Mutating a nanobody against a CpXC domain-containing protein

The target came from a CpXC domain-containing protein of an Armatimonadota bacterium: MSIEREYTLTCSCGRMFHADLYDSVNVTAEPELRASILARNLNVVECPRCHRQAYVDKPFLYHDMERELLLYIYPAACAPQEAGLRAEISRCVRRIPHQAALQRKKIDVVFGMDRLVALLSAQDAGTPRAERN

The starting binder was a 116-residue nanobody (VHH): EVQLVESGGGLVQAGGSLGLSCSASGLNIVVYDMGWYRQAPGKQREFVARIKIDGSTDYADTVKGRFTISRDNAKNTVYLQMNSLKPEDTAVYYCSSGSGDLVDYWGQGTLVTVSS

Here is the predicted structure of the unmutated complex.
Amino acid sequence: MSIEREYTLTCSCGRMFHADLYDSVNVTAEPELRASILARNLNVVECPRCHRQAYVDKPFLYHDMERELLLYIYPAACAPQEAGLRAEISRCVRRIPHQAALQRKKIDVVFGMDRLVALLSAQDAGTPRAERN
Amino acid sequence: EVQLVESGGGLVQAGGSLGLSCSASGLNIVVYDMGWYRQAPGKQREFVARIKIDGSTDYADTVKGRFTISRDNAKNTVYLQMNSLKPEDTAVYYCSSGSGDLVDYWGQGTLVTVSS
């Protein structure tokens, strides 16, 4: 199941406002969220004062039960810290060995929404491939 | 539960120095831009300093050259070193976590009073 939470956000214009953001997305239970990611609408907010739109580049979990895929989505700037993030994920998974045995699936990290969109687009094409460009 | 807990506030004479710290629990600061804001009596909360995921820093013009933000990811802690303090630096200082120009979480605040 997907998890939303209310965030208090402060825009660069100084305005504080509230928005609901996803901490976790289950695209099997809520397929429309996968479409929202591909449309680049997930976790996008608009400041009520200056009307600037922005993707909130915060950590969230992407779960696809049909593909047995669990992705930890991190800000793109975190890519140099991949090894430490993977180590933390491994520690968390070992703390629930009962669940780990029942949820053996591919666990991976993705840095930024652009990379997530590219991965989902490749799934739709049905062709595994090396990175283009 | 996410908590940001500030410490190190207190009374200091003008021209003095004070170090603030912010301990985080329930989140890993390595994946957030971390920052400090302040609110003086009768004024709106204003930006002070930010340290981004990539290590780059931003400062309000009123504090540049006097304040230094830093982070210790291993201790899950953010610091604000304040030097050459002035009475107008008197405020409640808040730790923040966010992404880019957006703040997600706030601390409870710690009071800094600078006497003339």

The target's site comprised strand residues such as Y7, L9, T10 and R52, loops at S12, V56 to P59 and P75, and the helical residues A77, C78, L85 and E88. The binder's CDR3 lay against the strands and reached V56 and D57, while CDR1 and CDR2 covered P59 and the helical region. Numbering is sequential along each chain and follows no antibody scheme. Every structure and binding outcome described here was computed, and none was measured.

Each candidate was compared with its parent, the best design up to that point.

1. Y105E replaced a CDR3 tyrosine that hydrogen-bonded to target R5 and packed against R5 and Y7. The variant was predicted to gain affinity and became the parent. The glutamate only grazed R5, but binder V103 acquired a backbone hydrogen bond with target T10. Removing the ring may have let CDR3 settle against the strand.

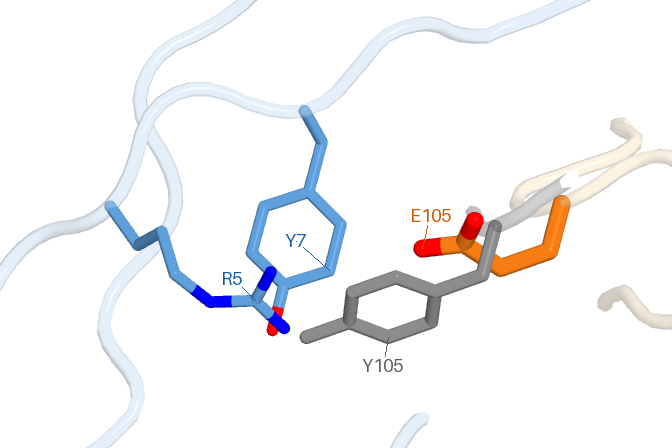
Y105E near target R5 and Y7, with the old side chain gray, the new one orange and target residues blue. Dashes in these pictures mark polar contacts in a single prediction; the text follows the consensus of the predictions, so the two can differ.

2. D104I changed a CDR3 aspartate that made only glancing contact with target T8, L9, V56 and K58. It behaved in the models as a greatly improved binder and was carried forward. The isoleucine packed against target Y7, L9 and V56. This largely nonpolar patch probably suited a hydrocarbon side chain much better than a carboxylate, which is costly to withdraw from water.

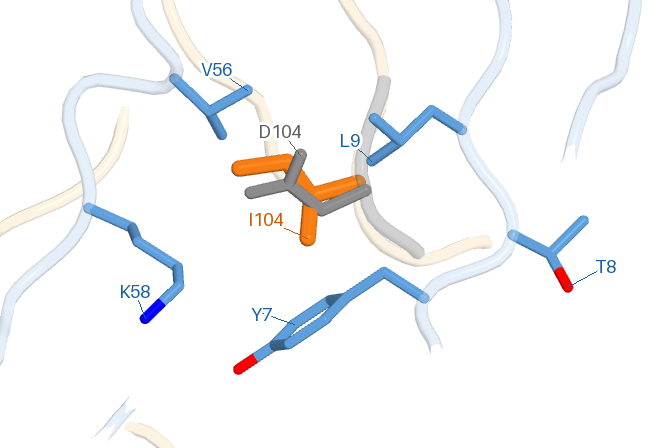
D104I among target Y7, T8, L9, V56 and K58.

3. D54S altered a CDR2 aspartate with no steady target contact. Predicted affinity was essentially unchanged, and the parent stayed. The serine found no partner either, which likely explained the tolerance, although binder D101 lost its backbone hydrogen bond to target S12.

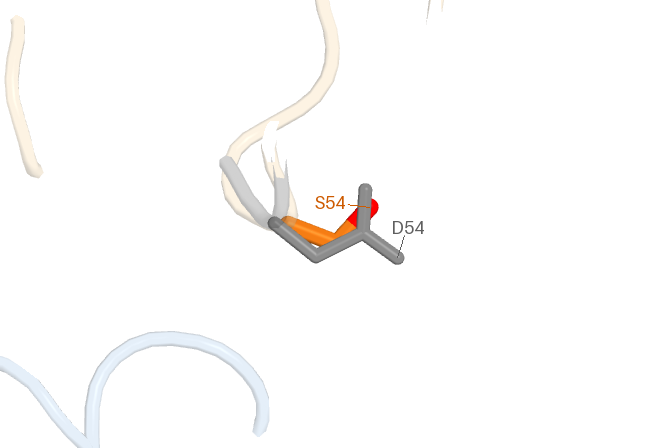
D54S, with no target residue close enough to draw.

4. V31I enlarged a CDR1 valine nestled against target P59, Y74, C78 and L85. Modelled binding was impaired, so the mutation was dropped. Isoleucine touched the same residues, and binder E105 even gained a salt bridge to target R5. The contacts did not explain the loss, though the extra carbon may have crowded the site.

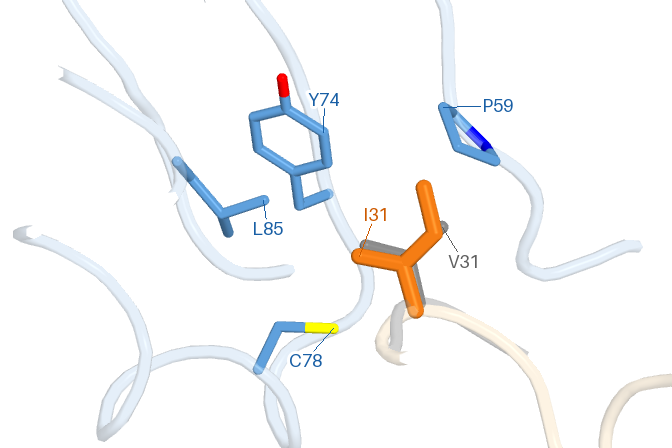
V31I beside target P59, Y74, C78 and L85.

5. I53Y/E105N changed a CDR2 isoleucine resting on target P75, A77 and C78, along with a glutamate that lacked a steady contact. The computed verdict was strongly detrimental. Y53 packed against A77 and hydrogen-bonded to its backbone but left P75 and C78, while N105 brushed target R5 and Y7. Binder L102 gained contact with target V56, and binder N28 lost its hydrogen bond to target E88. Poorer CDR2 packing was a plausible cause, but neither mutation was tested alone.

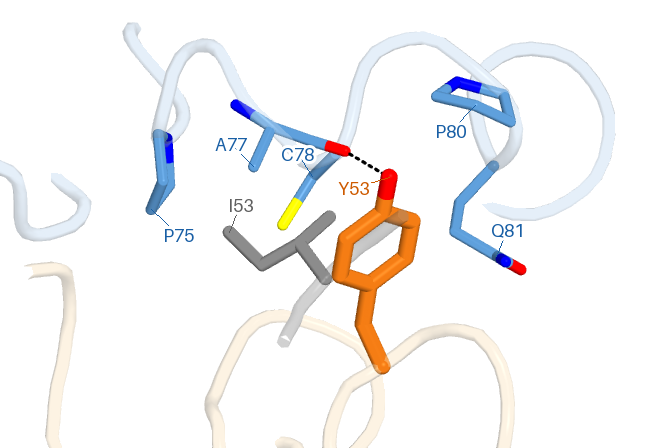
I53Y with target P75, A77, C78, P80 and Q81.

6. Y32R/V103P replaced a CDR1 tyrosine lying on target P59 and the valine whose backbone paired with target T10. The pair was predicted to destabilize binding and was discarded. R32 scarcely reached P59, whereas P103 kept a backbone bond to T10 and packed against it. Despite some new contacts elsewhere, binder N28 and D101 lost their hydrogen bonds to target E88 and S12. Either the missing aromatic ring or proline's constraint on CDR3 could have been responsible.

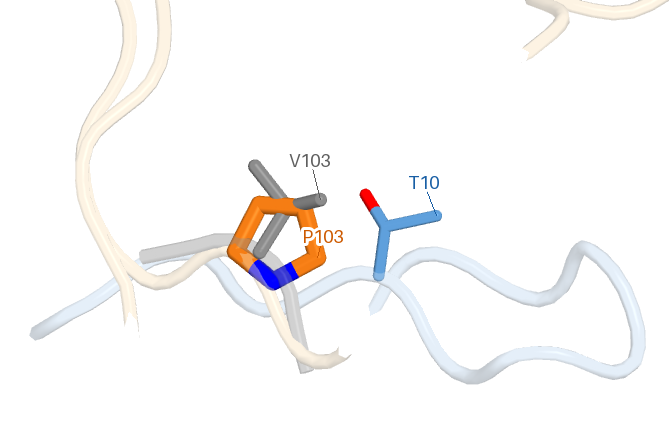
V103P next to target T10.

7. D101T removed a CDR3 aspartate that formed a salt bridge with target R52 and met S12 through packing and a backbone hydrogen bond. The variant was predicted to keep roughly the affinity of the parent, which was retained. Threonine only skimmed target T10 and S12, but binder L102 gained packing against target L9 and V56, perhaps offsetting the lost polar contacts.

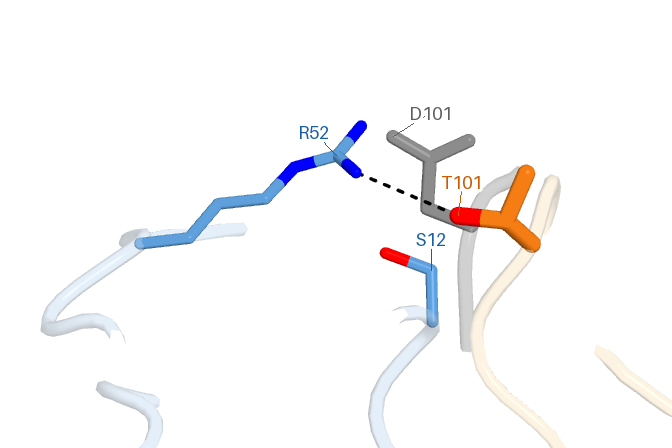
D101T near target S12 and R52.

8. I53P replaced the isoleucine that covered target P75, A77 and C78. The candidate was modelled as a compromised binder. Proline kept A77 and C78 and added a backbone hydrogen bond to target Q81, but no longer packed against P75. Its compact ring probably covered too little of this nonpolar surface.

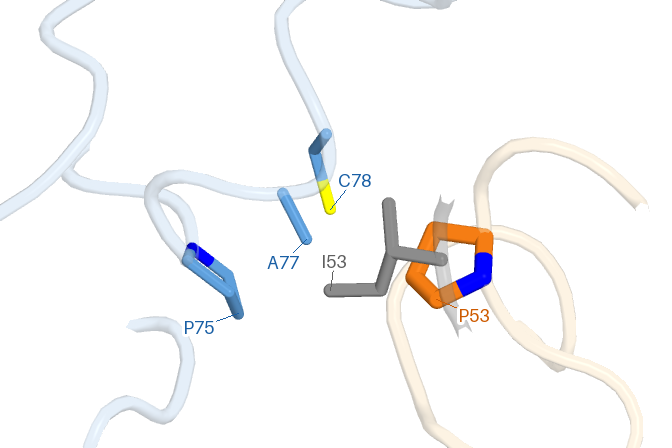
I53P against target P75, A77 and C78.

9. I104V shortened the side chain that packed against target Y7, L9 and V56. Computed affinity was reduced, and isoleucine stayed. Valine held Y7 and L9 but fell short of V56, suggesting that isoleucine's extra reach mattered. New contacts from binder S99 to target V56 and from binder E105 to target R5 apparently did not compensate.

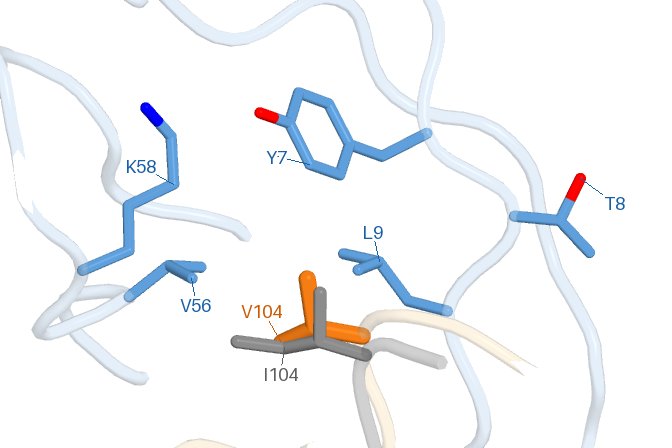
I104V among target Y7, T8, L9, V56 and K58.

10. L102G/I104T changed a CDR3 leucine resting on target C11 and the isoleucine on target Y7, L9 and V56. Predicted binding was severely impaired. G102 merely brushed target T8 and L9, and T104 kept only Y7. Binder E105 gained a salt bridge to target R5, but CDR3 lost its backbone bonds to target T10 and S12 and its salt bridge to R52. Less nonpolar packing and greater flexibility may together have loosened the loop, though the two mutations could not be separated.

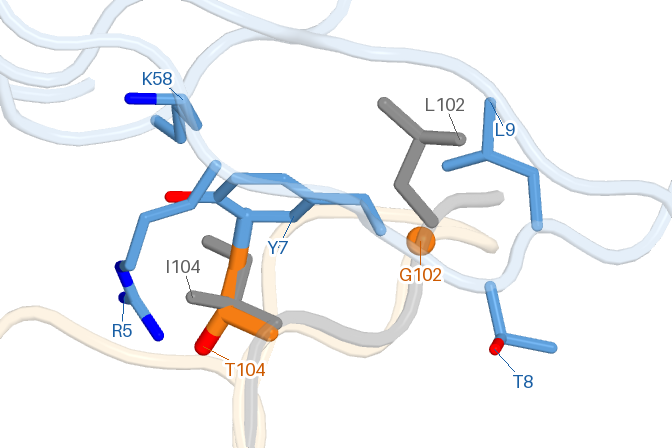
L102G/I104T, with the old binder laid onto the new pose, near target R5, Y7, T8, L9 and K58.

11. V31A/D54S trimmed the valine that touched target P59, Y74, C78 and L85 and replaced the CDR2 aspartate that had no steady partner. The computed verdict was beneficial, and both mutations entered the parent. A31 touched only P59, S54 stayed free, and binder Y32 gained packing against target K58. Because D54S alone had been neutral, V31A was the likely source of the gain. A smaller side chain may have let CDR1 sit more comfortably, even with less contact of its own.

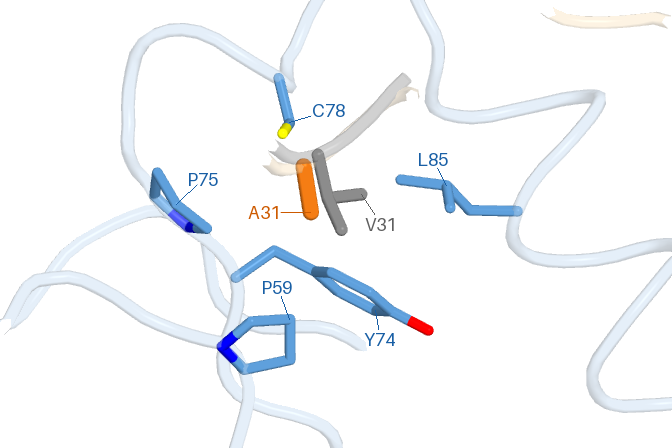
V31A beside target P59, Y74, P75, C78 and L85.

12. D101S again removed the aspartate that engaged target S12 and R52. The change was predicted to be neutral for binding and was not adopted. Serine made only faint contact with target T10, C11 and S12, and nothing compensated elsewhere. The aspartate's bonds therefore seemed to contribute little overall, as often happens when water competes for polar groups.

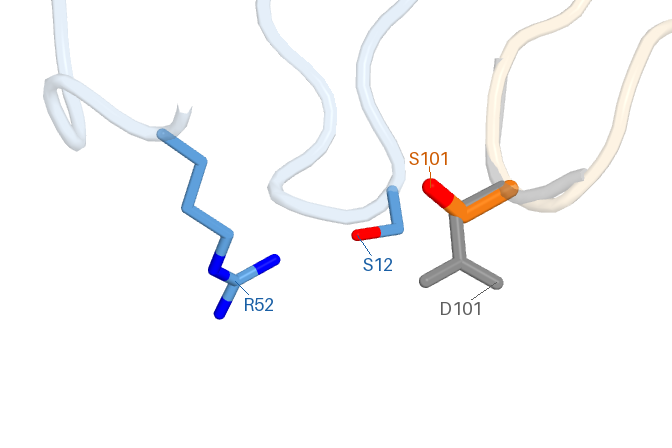
D101S near target S12 and R52.

13. S99W replaced a CDR3 serine that lay against target D57 and hydrogen-bonded to its backbone. The variant was predicted to lose affinity. Tryptophan spread over target Y7 and V56 through P59 but lacked that hydrogen bond. Binder Y32 left target K58 and P59, and binder N28 lost its bond to target E88. The large ring appeared to win its contacts at the expense of CDR1.

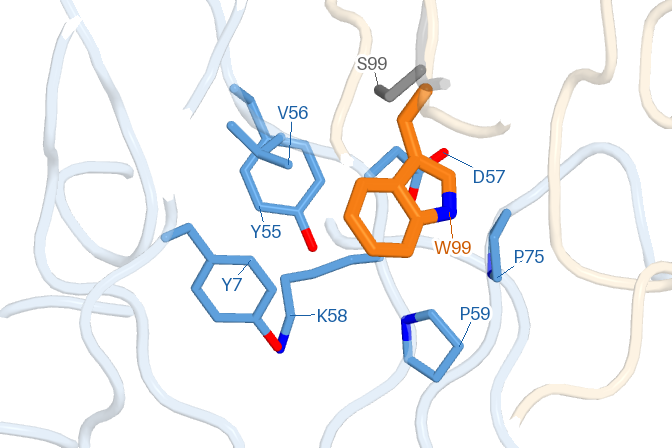
S99W with target Y7, Y55, V56, D57, K58, P59 and P75.

14. S99H/E105M changed the same D57-bound serine and a glutamate that just reached target Y7. It behaved in the models as a weaker binder. H99 touched target D57 without the backbone bond, and M105 had no steady contact. Binder Y32 and L102 also lost their packing against target K58 and C11, respectively. The missing hydrogen bond may have mattered, but a cost from methionine could not be excluded.

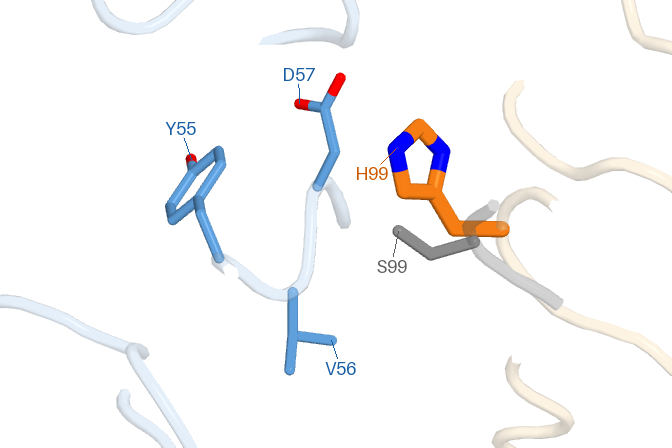
S99H next to target Y55, V56 and D57.

15. A31W replaced the alanine whose only partner was target P59. Predicted affinity fell. Tryptophan contacted target P59, Y74, P75, C78 and L85, while binder V30, Y32 and S99 lost packing against target Q81, K58 and D57, respectively. Its bulk probably propped the neighboring residues away from the surface.

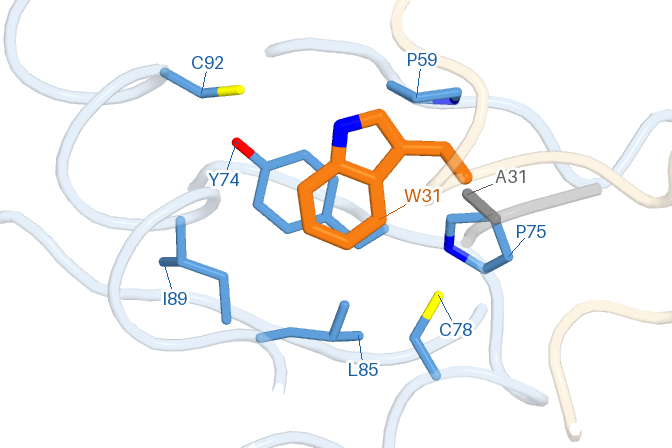
A31W among target P59, Y74, P75, C78, L85, I89 and C92.

16. A31Y put a different aromatic residue in place of the alanine on target P59. Modelled binding was impaired, and alanine was kept. Tyrosine reached target P59, Y74, P75 and L85, but the rest of CDR1 lost contacts with target E88, Q81 and K58. Together with the isoleucine and tryptophan results, this suggested that room at binder position 31 was limited.

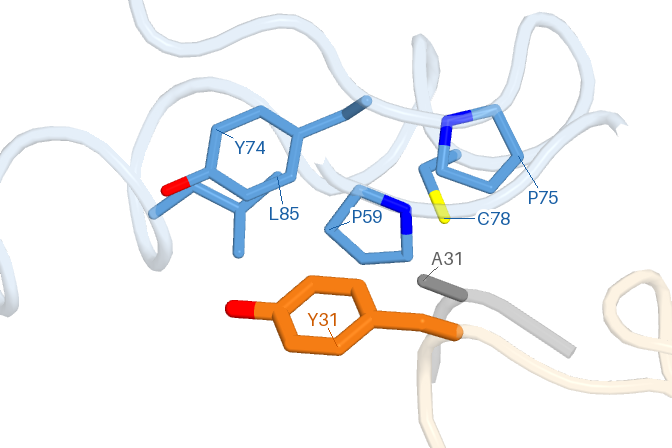
A31Y beside target P59, Y74, P75, C78 and L85.

17. I53F exchanged the isoleucine on target P75, A77 and C78 for phenylalanine. The mutation was computed to be strongly detrimental. The ring kept A77 and C78 but missed P75, as tyrosine and proline had. Binder V30 and A31 gained contacts with target L85 and Y74, while contacts with target E88, K58 and C11 disappeared. A flat ring seemed to fit poorly enough here to disturb distant parts of the interface.

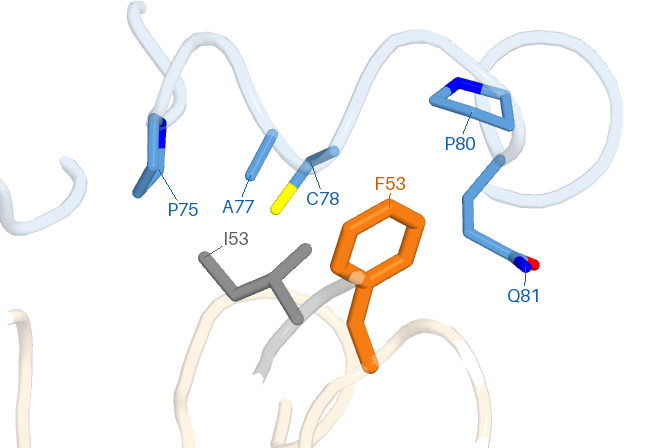
I53F with target P75, A77, C78, P80 and Q81.

18. S99R replaced the serine bonded to the backbone of target D57. The predicted effect on binding was neutral, and the parent stood. Arginine preserved that bond, formed a salt bridge with D57 and reached target P75, while binder N28 lost its bond to target E88. That loss, or the cost of ordering a long side chain, may have cancelled the gains.

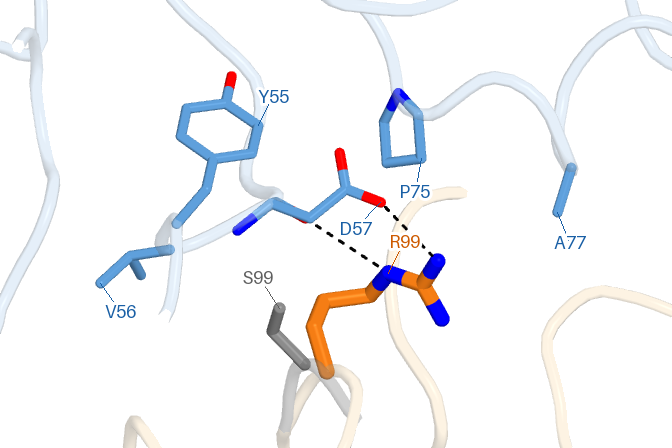
S99R near target Y55, V56, D57, P75 and A77.

The best design overall was candidate 11, which carried V31A/D54S/D104I/Y105E and was predicted to bind far better than the start: EVQLVESGGGLVQAGGSLGLSCSASGLNIVAYDMGWYRQAPGKQREFVARIKISGSTDYADTVKGRFTISRDNAKNTVYLQMNSLKPEDTAVYYCSSGSGDLVIEWGQGTLVTVSS

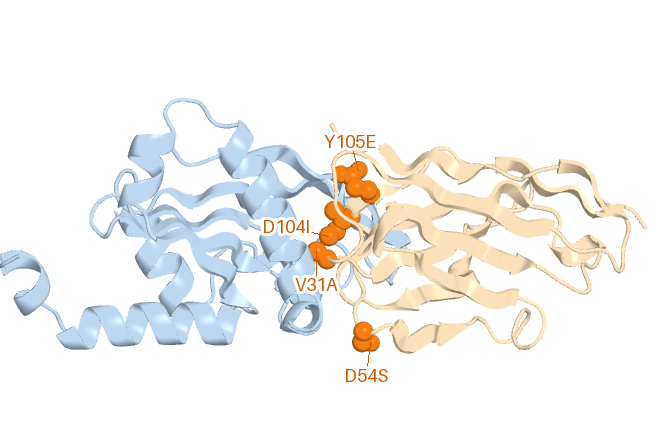
The final complex, with the target pale blue, the binder pale orange and side chains that differ from the start as orange spheres.

The final interface was modelled with confidence, and the predictions above all favored two branched nonpolar anchors on the binder. I104 spanned target Y7, L9 and V56, where aspartate fared far worse and even valine fell short. I53 covered target P75, A77 and C78, where proline and especially phenylalanine were disfavored. Around these anchors, the CDR3 backbone paired with target T10, binder L102 lay against target C11 and F17, and binder Y32 rested on target K58 and P59.

Elsewhere on the binder, the predictions favored a small residue at 31, glutamate over tyrosine at 105, and a residue at 99, serine or arginine, that kept the hydrogen bond to the backbone of target D57. Positions 54 and 101 tolerated small polar replacements, and salt bridges seemed to count for less than fit. The changes to avoid were shortening the anchors and placing aromatic rings at 31, 53 or 99, where even a side chain that touched more of the target could lower predicted affinity.